Designing a minibinder against a ribonuclease P protein

The surface this binder covers is a set of strands on the ribonuclease P protein component from Prevotellaceae, together with nearby loops and parts of the flanking helices. The strands offer nonpolar side chains and backbone edges, and many lysines and arginines lie around them. The binder has 86 residues, arranged in helices and short strands.

Target sequence: MFPLRVVYLLTDQPDGDLQHVVPVKMMVSVSKRHFKRAVKRNRVKRQVREAYRQNKEIVVSSMADSPNRQLLLGFIWMSDELHDTDTVERSMQVLLKRVADKL

Starting binder: DEEEFLEFLANNKNIKIFVDGKEIKPSELGEKAKEGSEESLLYRLALAMLALYASSGGSSLSEERRRILRRIFRAAAEALGISFDQ

In silico complex, binder last:
């Protein structure tokens, strides 16, 4: 969902002790190709992380039934422009629902 | 070759890889990531994520292989502007 796309890895052999396993981890990619200035890239990264934080229960709840699995999410920014917080949040919700439907 | 090693690790650790909700075989990542298109960024991100995950795994990898995987990840992180949060 523009301006974000998602890549994810799913495994049933997580690293570390199961009682200390974080079931869902995420990362954000904002390429210098889209913004040459680090200030804009970091602003976008913070915006995407906040959208994830507010909506992560969509996937965390789906992972709760499978304590042996771990999900690593990679969000990639696809726009040469900044977008408002509501747009980024709606995109995040759509992507997280699509991921959760596959879990 | 490093990509062949990542393919072996993904299969051996039962790691499934999805790009835009479509499952991608580990053997396909290397070629798709080498293309110079905007689409290739997704596959390069997938390879970087695989390298990072495998390098943090506990038991079976030599330190030499972990160092190689961390080098792959660092190179990708610069190019892709990667940062991560738990």
């Amino acid at each position: 969902m523009f301006p974000l796309r998602v890549v994810y890895l799913l495994t049933d052999q997580p690293d570390g002790d199961l009682q200390h396993v974080v079931p869902v981890k995420m990362m954000v990619s904002v390429s210098k190709r889209h913004f040459k200035r680090a200030v804009k890239r970091n602003r976008v990264k913070r915006q995407v992380r906040e959208a994830y934080r507010q909506n992560k229960e969509i996937v965390v709840s789906s992972m709760a039934d499978s304590p042996n699995r771990q999900l690593l999410l990679g969000f990639i920014w696809m726009s040469d422009e900044l977008h408002d917080t509501d747009t980024v949040e709606r995109s995040m919700q759509v992507l997280l629902k699509r991921v959760a439907d596959k879990l | 070759d490093e990509e062949e090693f990542l393919e072996f690790l993904a299969n051996n650790k039962n790691i499934k890889i999805f790009v835009d909700g479509k499952e991608i075989k580990p053997s396909e990542l290397g070629e798709k990531a080498k293309e110079g298109s905007e689409e290739s960024l997704l596959y390069r991100l997938a390879l970087a994520m695989l390298a990072l995950y495998a390098s943090s795994g506990g038991s079976s990898l030599s330190e030499e292989r972990r160092r190689i995987l961390r080098r792959i990840f660092r190179a990708a992180a610069e190019a892709l502007g990667i940062s991560f949060d738990q």

All structures here are predictions, and every change in binding is a computational model's assessment of a predicted interface, not a measurement. Each mutant is made from, and compared with, the best design so far, called the working design. Mutations are always in the binder, and target residues are identified as such.

1. Changing isoleucine 15 to arginine and glutamate 39 to aspartate is predicted to impair binding severely. Ile15, in a loop, packs against target Leu9, whereas arginine only grazes target Leu10 and Thr11. In helix 3, the shorter Asp39 keeps the salt bridge to target Arg5. The lost nonpolar contact is the likelier cause, although the mutations are not tested separately.

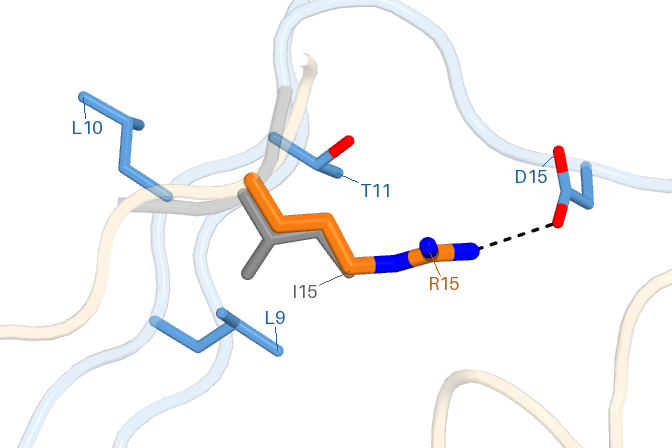
Isoleucine 15 to arginine near target Leu9, Leu10 and Thr11, with the old side chain gray, the new one orange and target residues blue. In every panel, a dashed line is a polar contact in that particular model; the text counts only contacts that most of the models share.

2. Glycine 81 to aspartate is predicted to be harmless, but brings no gain. The backbone of this loop glycine hydrogen-bonds to target Val30 and Lys45. Aspartate adds salt bridges to target Arg41 and Lys45, a natural match for that basic helix, but the backbone bond to Val30 disappears. Gain and loss may cancel, and the starting binder remains the working design.

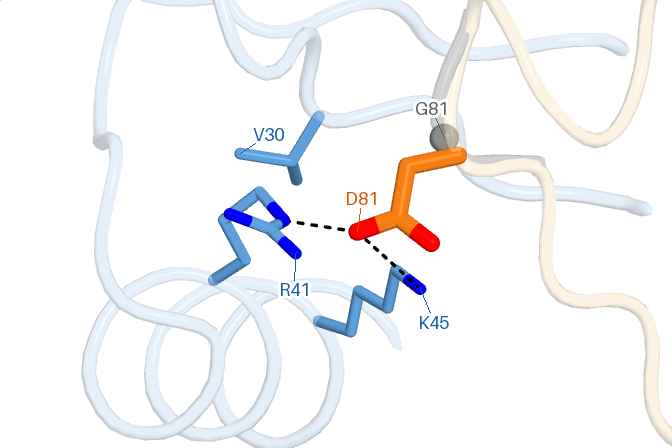
Glycine 81 to aspartate, with target Val30, Arg41 and Lys45.

3. With leucine 42 to alanine and glycine 81 to leucine, the binder is less likely to bind, by the model. Leu42 in helix 3 rests on target Arg5, Val7 and Ile76, which alanine can scarcely reach. Leu81 leans on target Lys32 and gives up the glycine's hydrogen bonds, while the salt bridge from binder Glu39 to target Arg5 also goes. Either mutation could account for the decline.

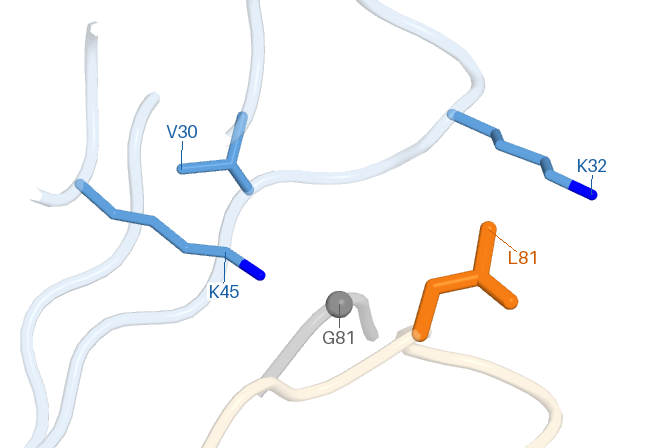
Glycine 81 to leucine, with target Val30, Lys32 and Lys45.

4. Asparagine 14 to arginine, paired with leucine 52 to serine, leaves predicted binding about the same. Loop residue 14 exchanges a hydrogen bond with target Asp12 for a salt bridge and packs on target Gln13. Residue 52, in helix 3, only brushes target Met27 as either leucine or serine, so the leucine seems to contribute little. Neither mutation is kept.

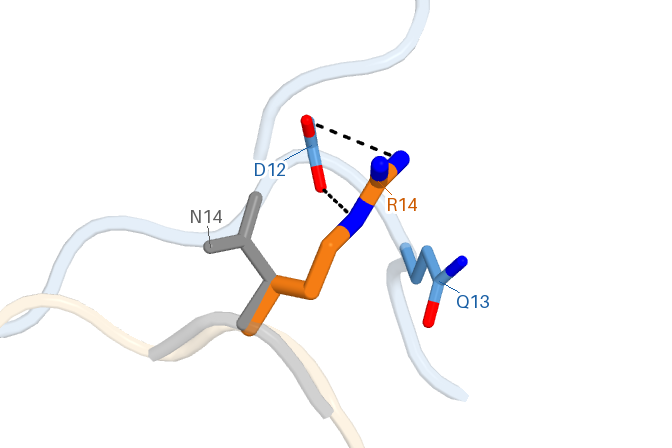
Asparagine 14 to arginine beside target Asp12 and Gln13.

5. Leucine 45 to arginine and leucine 52 to valine together are predicted to destabilize the complex greatly. The model cannot place this binder with confidence, so only the old contacts can guide us. Leu45 in helix 3 lies against target Val7, Ser29 and Gly74, where an arginine would probably bury its charge. Since position 52 accepted serine in mutant 4, suspicion falls mainly on Arg45.

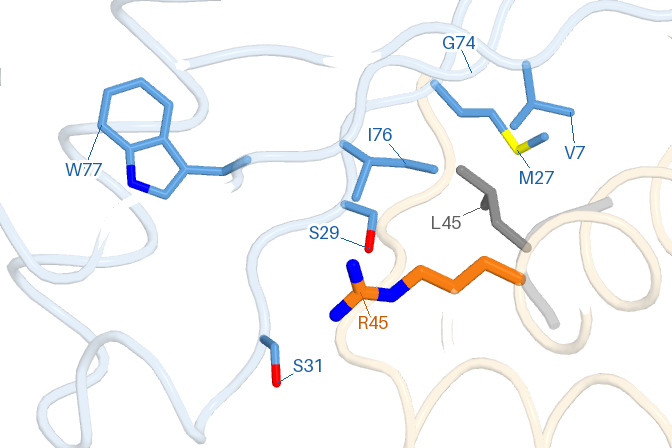
Leucine 45 to arginine, with target residues including Val7, Ser29, Gly74 and Ile76.

6. The mutant with phenylalanine 18 to lysine and isoleucine 82 to asparagine is far less likely to bind, by the model. No reliable arrangement of the complex emerges. Phe18, in strand 1, pairs its backbone with target Tyr8 and packs against it, while Ile82, in strand 2, packs on target Met27. Lysine adds positive charge near a basic protein and asparagine makes a nonpolar contact polar, but their effects cannot be separated.

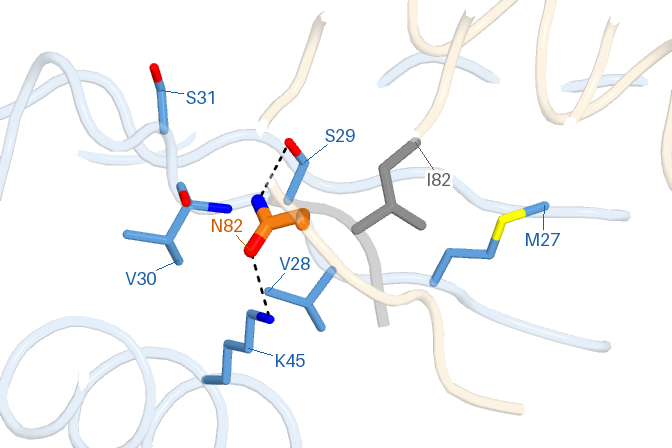
Isoleucine 82 to asparagine, with target residues including Met27, Val28 and Ser29.

7. Phenylalanine 18 to asparagine is predicted to improve binding. Asparagine keeps both the backbone pairing and the packing with target Tyr8, so an aromatic ring is not required here. Elsewhere, binder Met49 gains contact with target Tyr8, and binder Gly21 loses a hydrogen bond to target Lys102. These small shifts do not clearly explain the improvement. The Asn18 mutant becomes the working design.

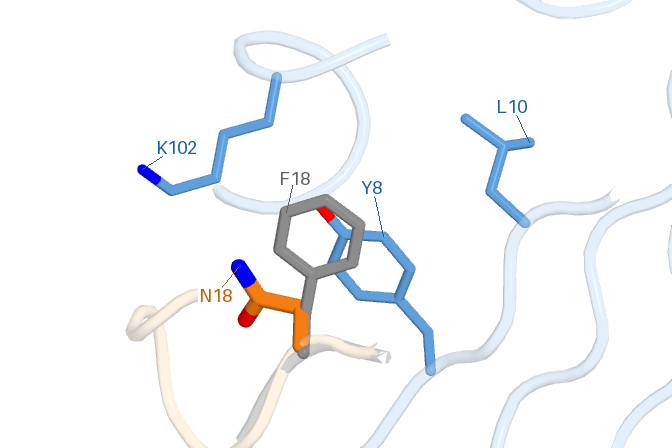
Phenylalanine 18 to asparagine, with target Tyr8, Leu10 and Lys102.

8. Combining alanine 46 to tyrosine with isoleucine 82 to methionine is predicted to be very harmful. The binder's position becomes uncertain. Ala46 in helix 3 sits just within reach of target Val7, and a tyrosine ring may not fit there. Methionine stays nonpolar but lacks the branched shape with which Ile82 meets target Met27 and Ser29. Both mutants altering position 82 fare badly, though each carries a second mutation.

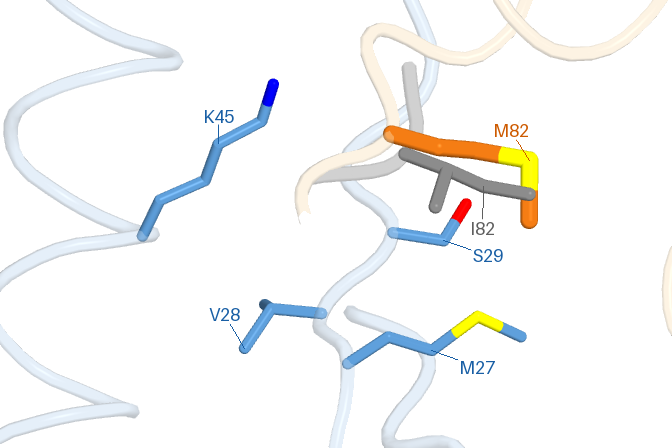
Isoleucine 82 to methionine, with target Met27, Val28, Ser29 and Lys45.

9. Leucine 50 to glutamine plus tyrosine 53 to asparagine is predicted to impair binding sharply. The model finds no docking it can trust. In the working design these helix 3 residues cover target Leu9 and Thr11, respectively. Putting polar amides in both places plausibly strips the nonpolar cover from this end of the target strand.

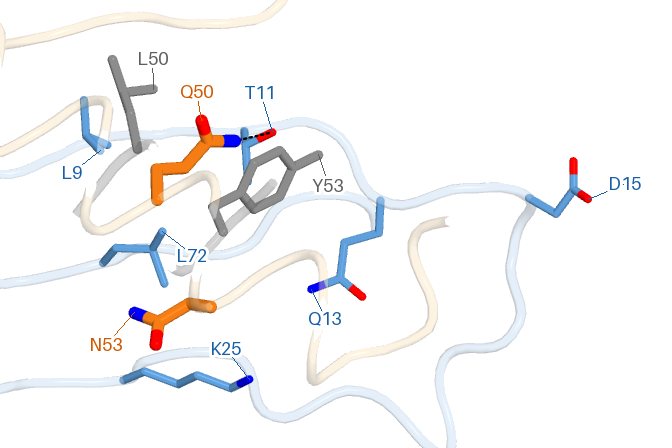
Tyrosine 53 to asparagine and leucine 50 to glutamine, with target residues including Leu9, Thr11 and Leu72.

10. Changing asparagine 14 to lysine and lysine 16 to phenylalanine is predicted to destabilize the complex. Lys14 loses the hydrogen bond to target Asp12 and, unlike the arginine of mutant 4, forms no salt bridge in its place. In strand 1, Phe16 preserves the backbone pairing and packing with target Leu10. Binder Leu42 also slips off target Ile76. The lost polar contact may matter, but the phenylalanine cannot be excluded.

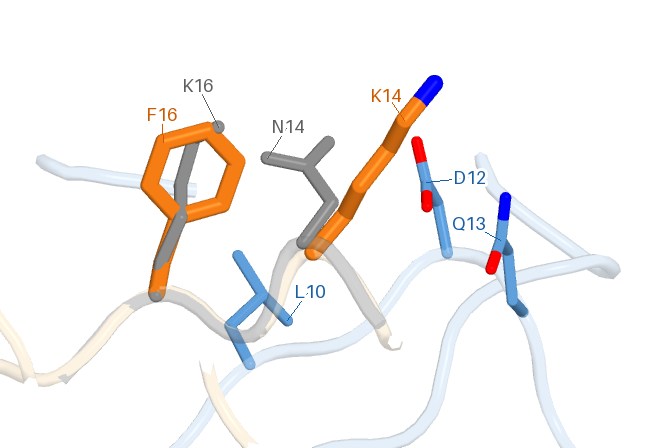
Lysine 16 to phenylalanine and asparagine 14 to lysine, with target Leu10, Asp12 and Gln13.

11. Serine 56 to threonine makes no appreciable difference to predicted binding. In the working design this helix 3 serine has no consistent partner, and threonine merely skims target Asp15. Some contacts fade elsewhere, including the backbone bond from binder Asp85 to target Met26, without evident cost. The position appears peripheral, and serine stays.

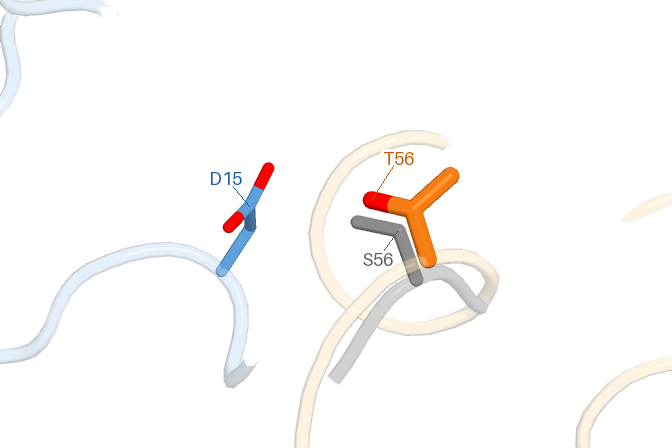
Serine 56 to threonine near target Asp15.

12. Methionine 49 to leucine with phenylalanine 84 to isoleucine is predicted to be harmless, though no better. Met49 reaches from helix 3 across target Val7, Tyr8, Leu9, Met27, Leu72, Leu73 and Gly74. Leucine, similar in size and also nonpolar, covers most of that patch. In strand 2, Ile84 loses the ring's contact with target Met27, and neighboring backbone bonds go too. Binder Leu45 now touches target Met27, which may compensate. The working design is unchanged.

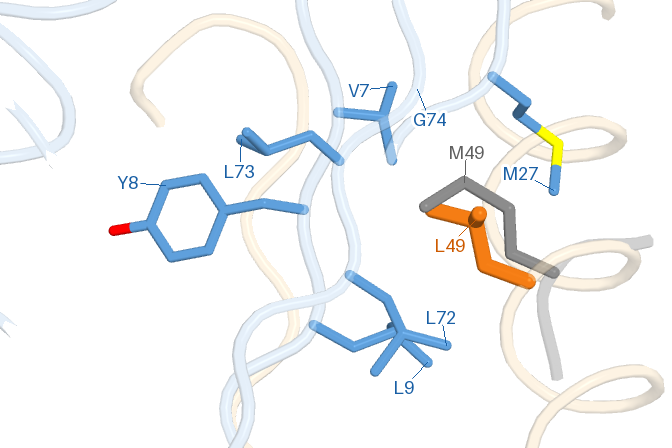
Methionine 49 to leucine, with target residues including Val7, Leu9, Met27 and Leu72.

13. After glutamate 38 to aspartate and leucine 80 to valine, the model rates the binder less likely to bind. In helix 3, Asp38 trades packing on target Met78 for a salt bridge to target Arg33. In helix 4, Val80 keeps the backbone hydrogen bond to target Ser29 and adds packing there. The bond from binder Asp85 to target Met26 is lost, but it also went without penalty in mutants 11 and 12. The contacts offer no clear explanation.

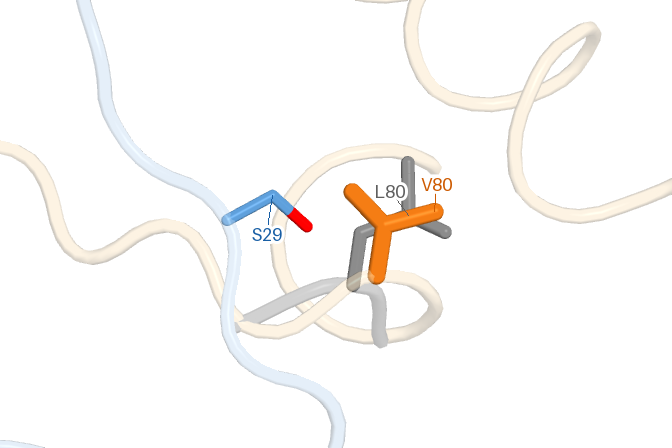
Leucine 80 to valine beside target Ser29.

14. Aspartate 20 to glutamine and methionine 49 to tryptophan are jointly predicted to be highly harmful. No dependable bound structure results. Loop residue Asp20 forms a salt bridge with target Arg5, which neutral glutamine cannot reproduce, and bonds to the backbone of target Val6. Tryptophan is probably too bulky for a site that accommodates methionine or leucine. Either problem might be sufficient.

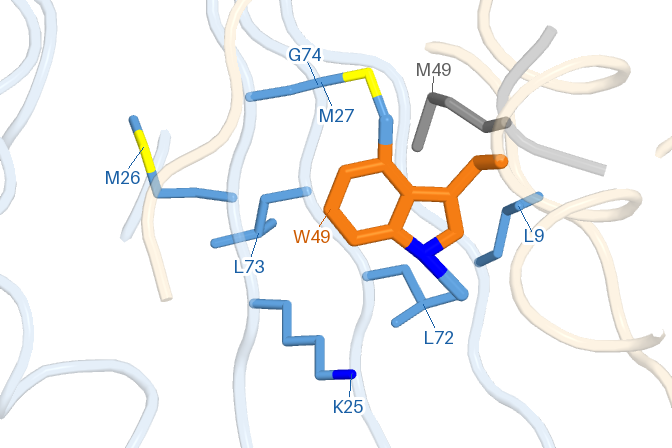
Methionine 49 to tryptophan, with target residues including Leu9, Met27, Leu72 and Gly74.

15. Leucine 52 to tyrosine, together with glycine 81 to aspartate, is predicted to stabilize the complex. Where leucine hardly reached target Met27, tyrosine packs on Met27 and Lys25 and hydrogen-bonds to Lys25. Asp81 forms salt bridges with target Arg41 and Lys45, this time keeping the backbone bond to target Val30. Aspartate alone made no difference in mutant 2, which points toward the tyrosine or the combination, but that test preceded Asn18 and tyrosine is never tried alone. Both mutations join the working design.

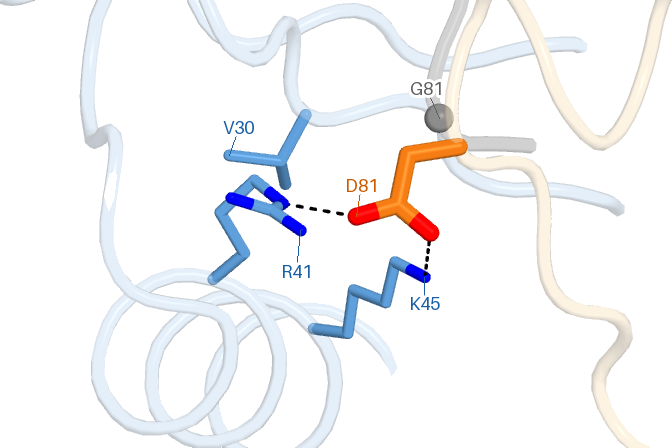
Glycine 81 to aspartate, shown with target Val30, Arg41 and Lys45.

16. With glycine 58 to aspartate, the binder is about as likely to bind as before, by the model. The loop glycine makes a backbone hydrogen bond to target Gly16, and aspartate finds no lasting contact. That loop-to-loop bond therefore seems dispensable. With nothing gained, glycine is retained.

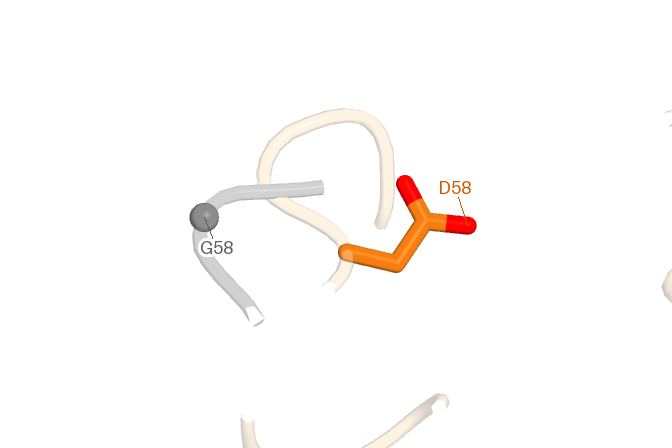
Glycine 58 to aspartate, with the old binder laid onto the new pose and no target residue near enough to draw.

17. Leucine 50 to alanine is predicted to impair binding. Leucine packs against target Leu9, and alanine is too short to do more than graze it. Binder Tyr52 also loses its packing on target Met27, and binder Asp81 its backbone bond to target Val30. Because this is a single mutation, it supports the inference from mutant 9 that position 50 needs a sizeable nonpolar side chain. Leucine stays.

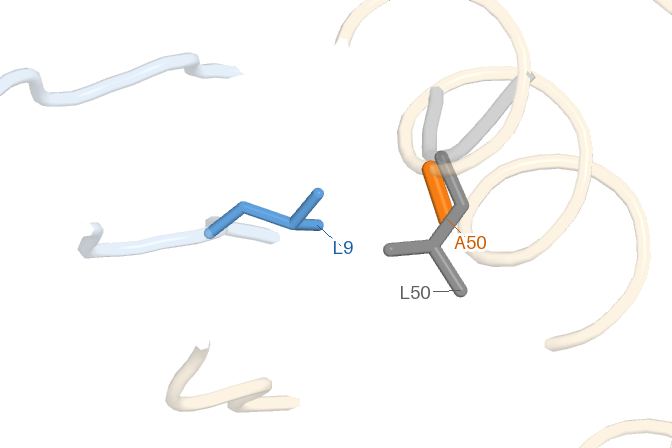
Leucine 50 to alanine beside target Leu9.

The best design overall is mutant 15, which carries phenylalanine 18 to asparagine, leucine 52 to tyrosine and glycine 81 to aspartate. The model is confident in its interface and finds it far more likely to bind than the starting binder.

Final binder: DEEEFLEFLANNKNIKINVDGKEIKPSELGEKAKEGSEESLLYRLALAMLAYYASSGGSSLSEERRRILRRIFRAAAEALDISFDQ

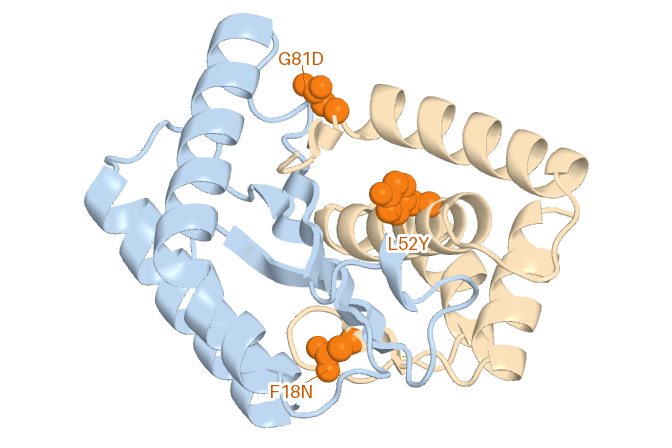
The whole final complex, with the target pale blue, the binder pale orange and side chains that differ from the start as orange spheres.

For this target, the predictions favor a close-fitting nonpolar layer over its Val7, Leu9, Met27, Leu72 and Ile76. The binder supplies it through Ile15, Leu42, Leu45, Met49, Leu50 and Ile82, with Tyr53 covering target Thr11. Leucine appears acceptable at position 49. The evidence is most direct for Leu50, since the other positions were changed only in pairs.

Around that layer, the favored design pairs its backbone with the target's strands through residues 16, 18 and 20 on one side and 81, 83 and 85 on the other, and asparagine is preferred to phenylalanine at 18. Acidic residues at 20, 39 and 81 face target Arg5, Arg41 and Lys45, while tyrosine at 52 reaches target Lys25 and Met27. Binder positions 56 and 58 seem tolerant.

The predictions argue against charged or polar side chains in the nonpolar layer, against shrinking its leucines to alanine, and probably against large rings at 46 or 49. An added salt bridge does not by itself ensure better predicted binding, so judge it together with the packing and backbone bonds that survive around it.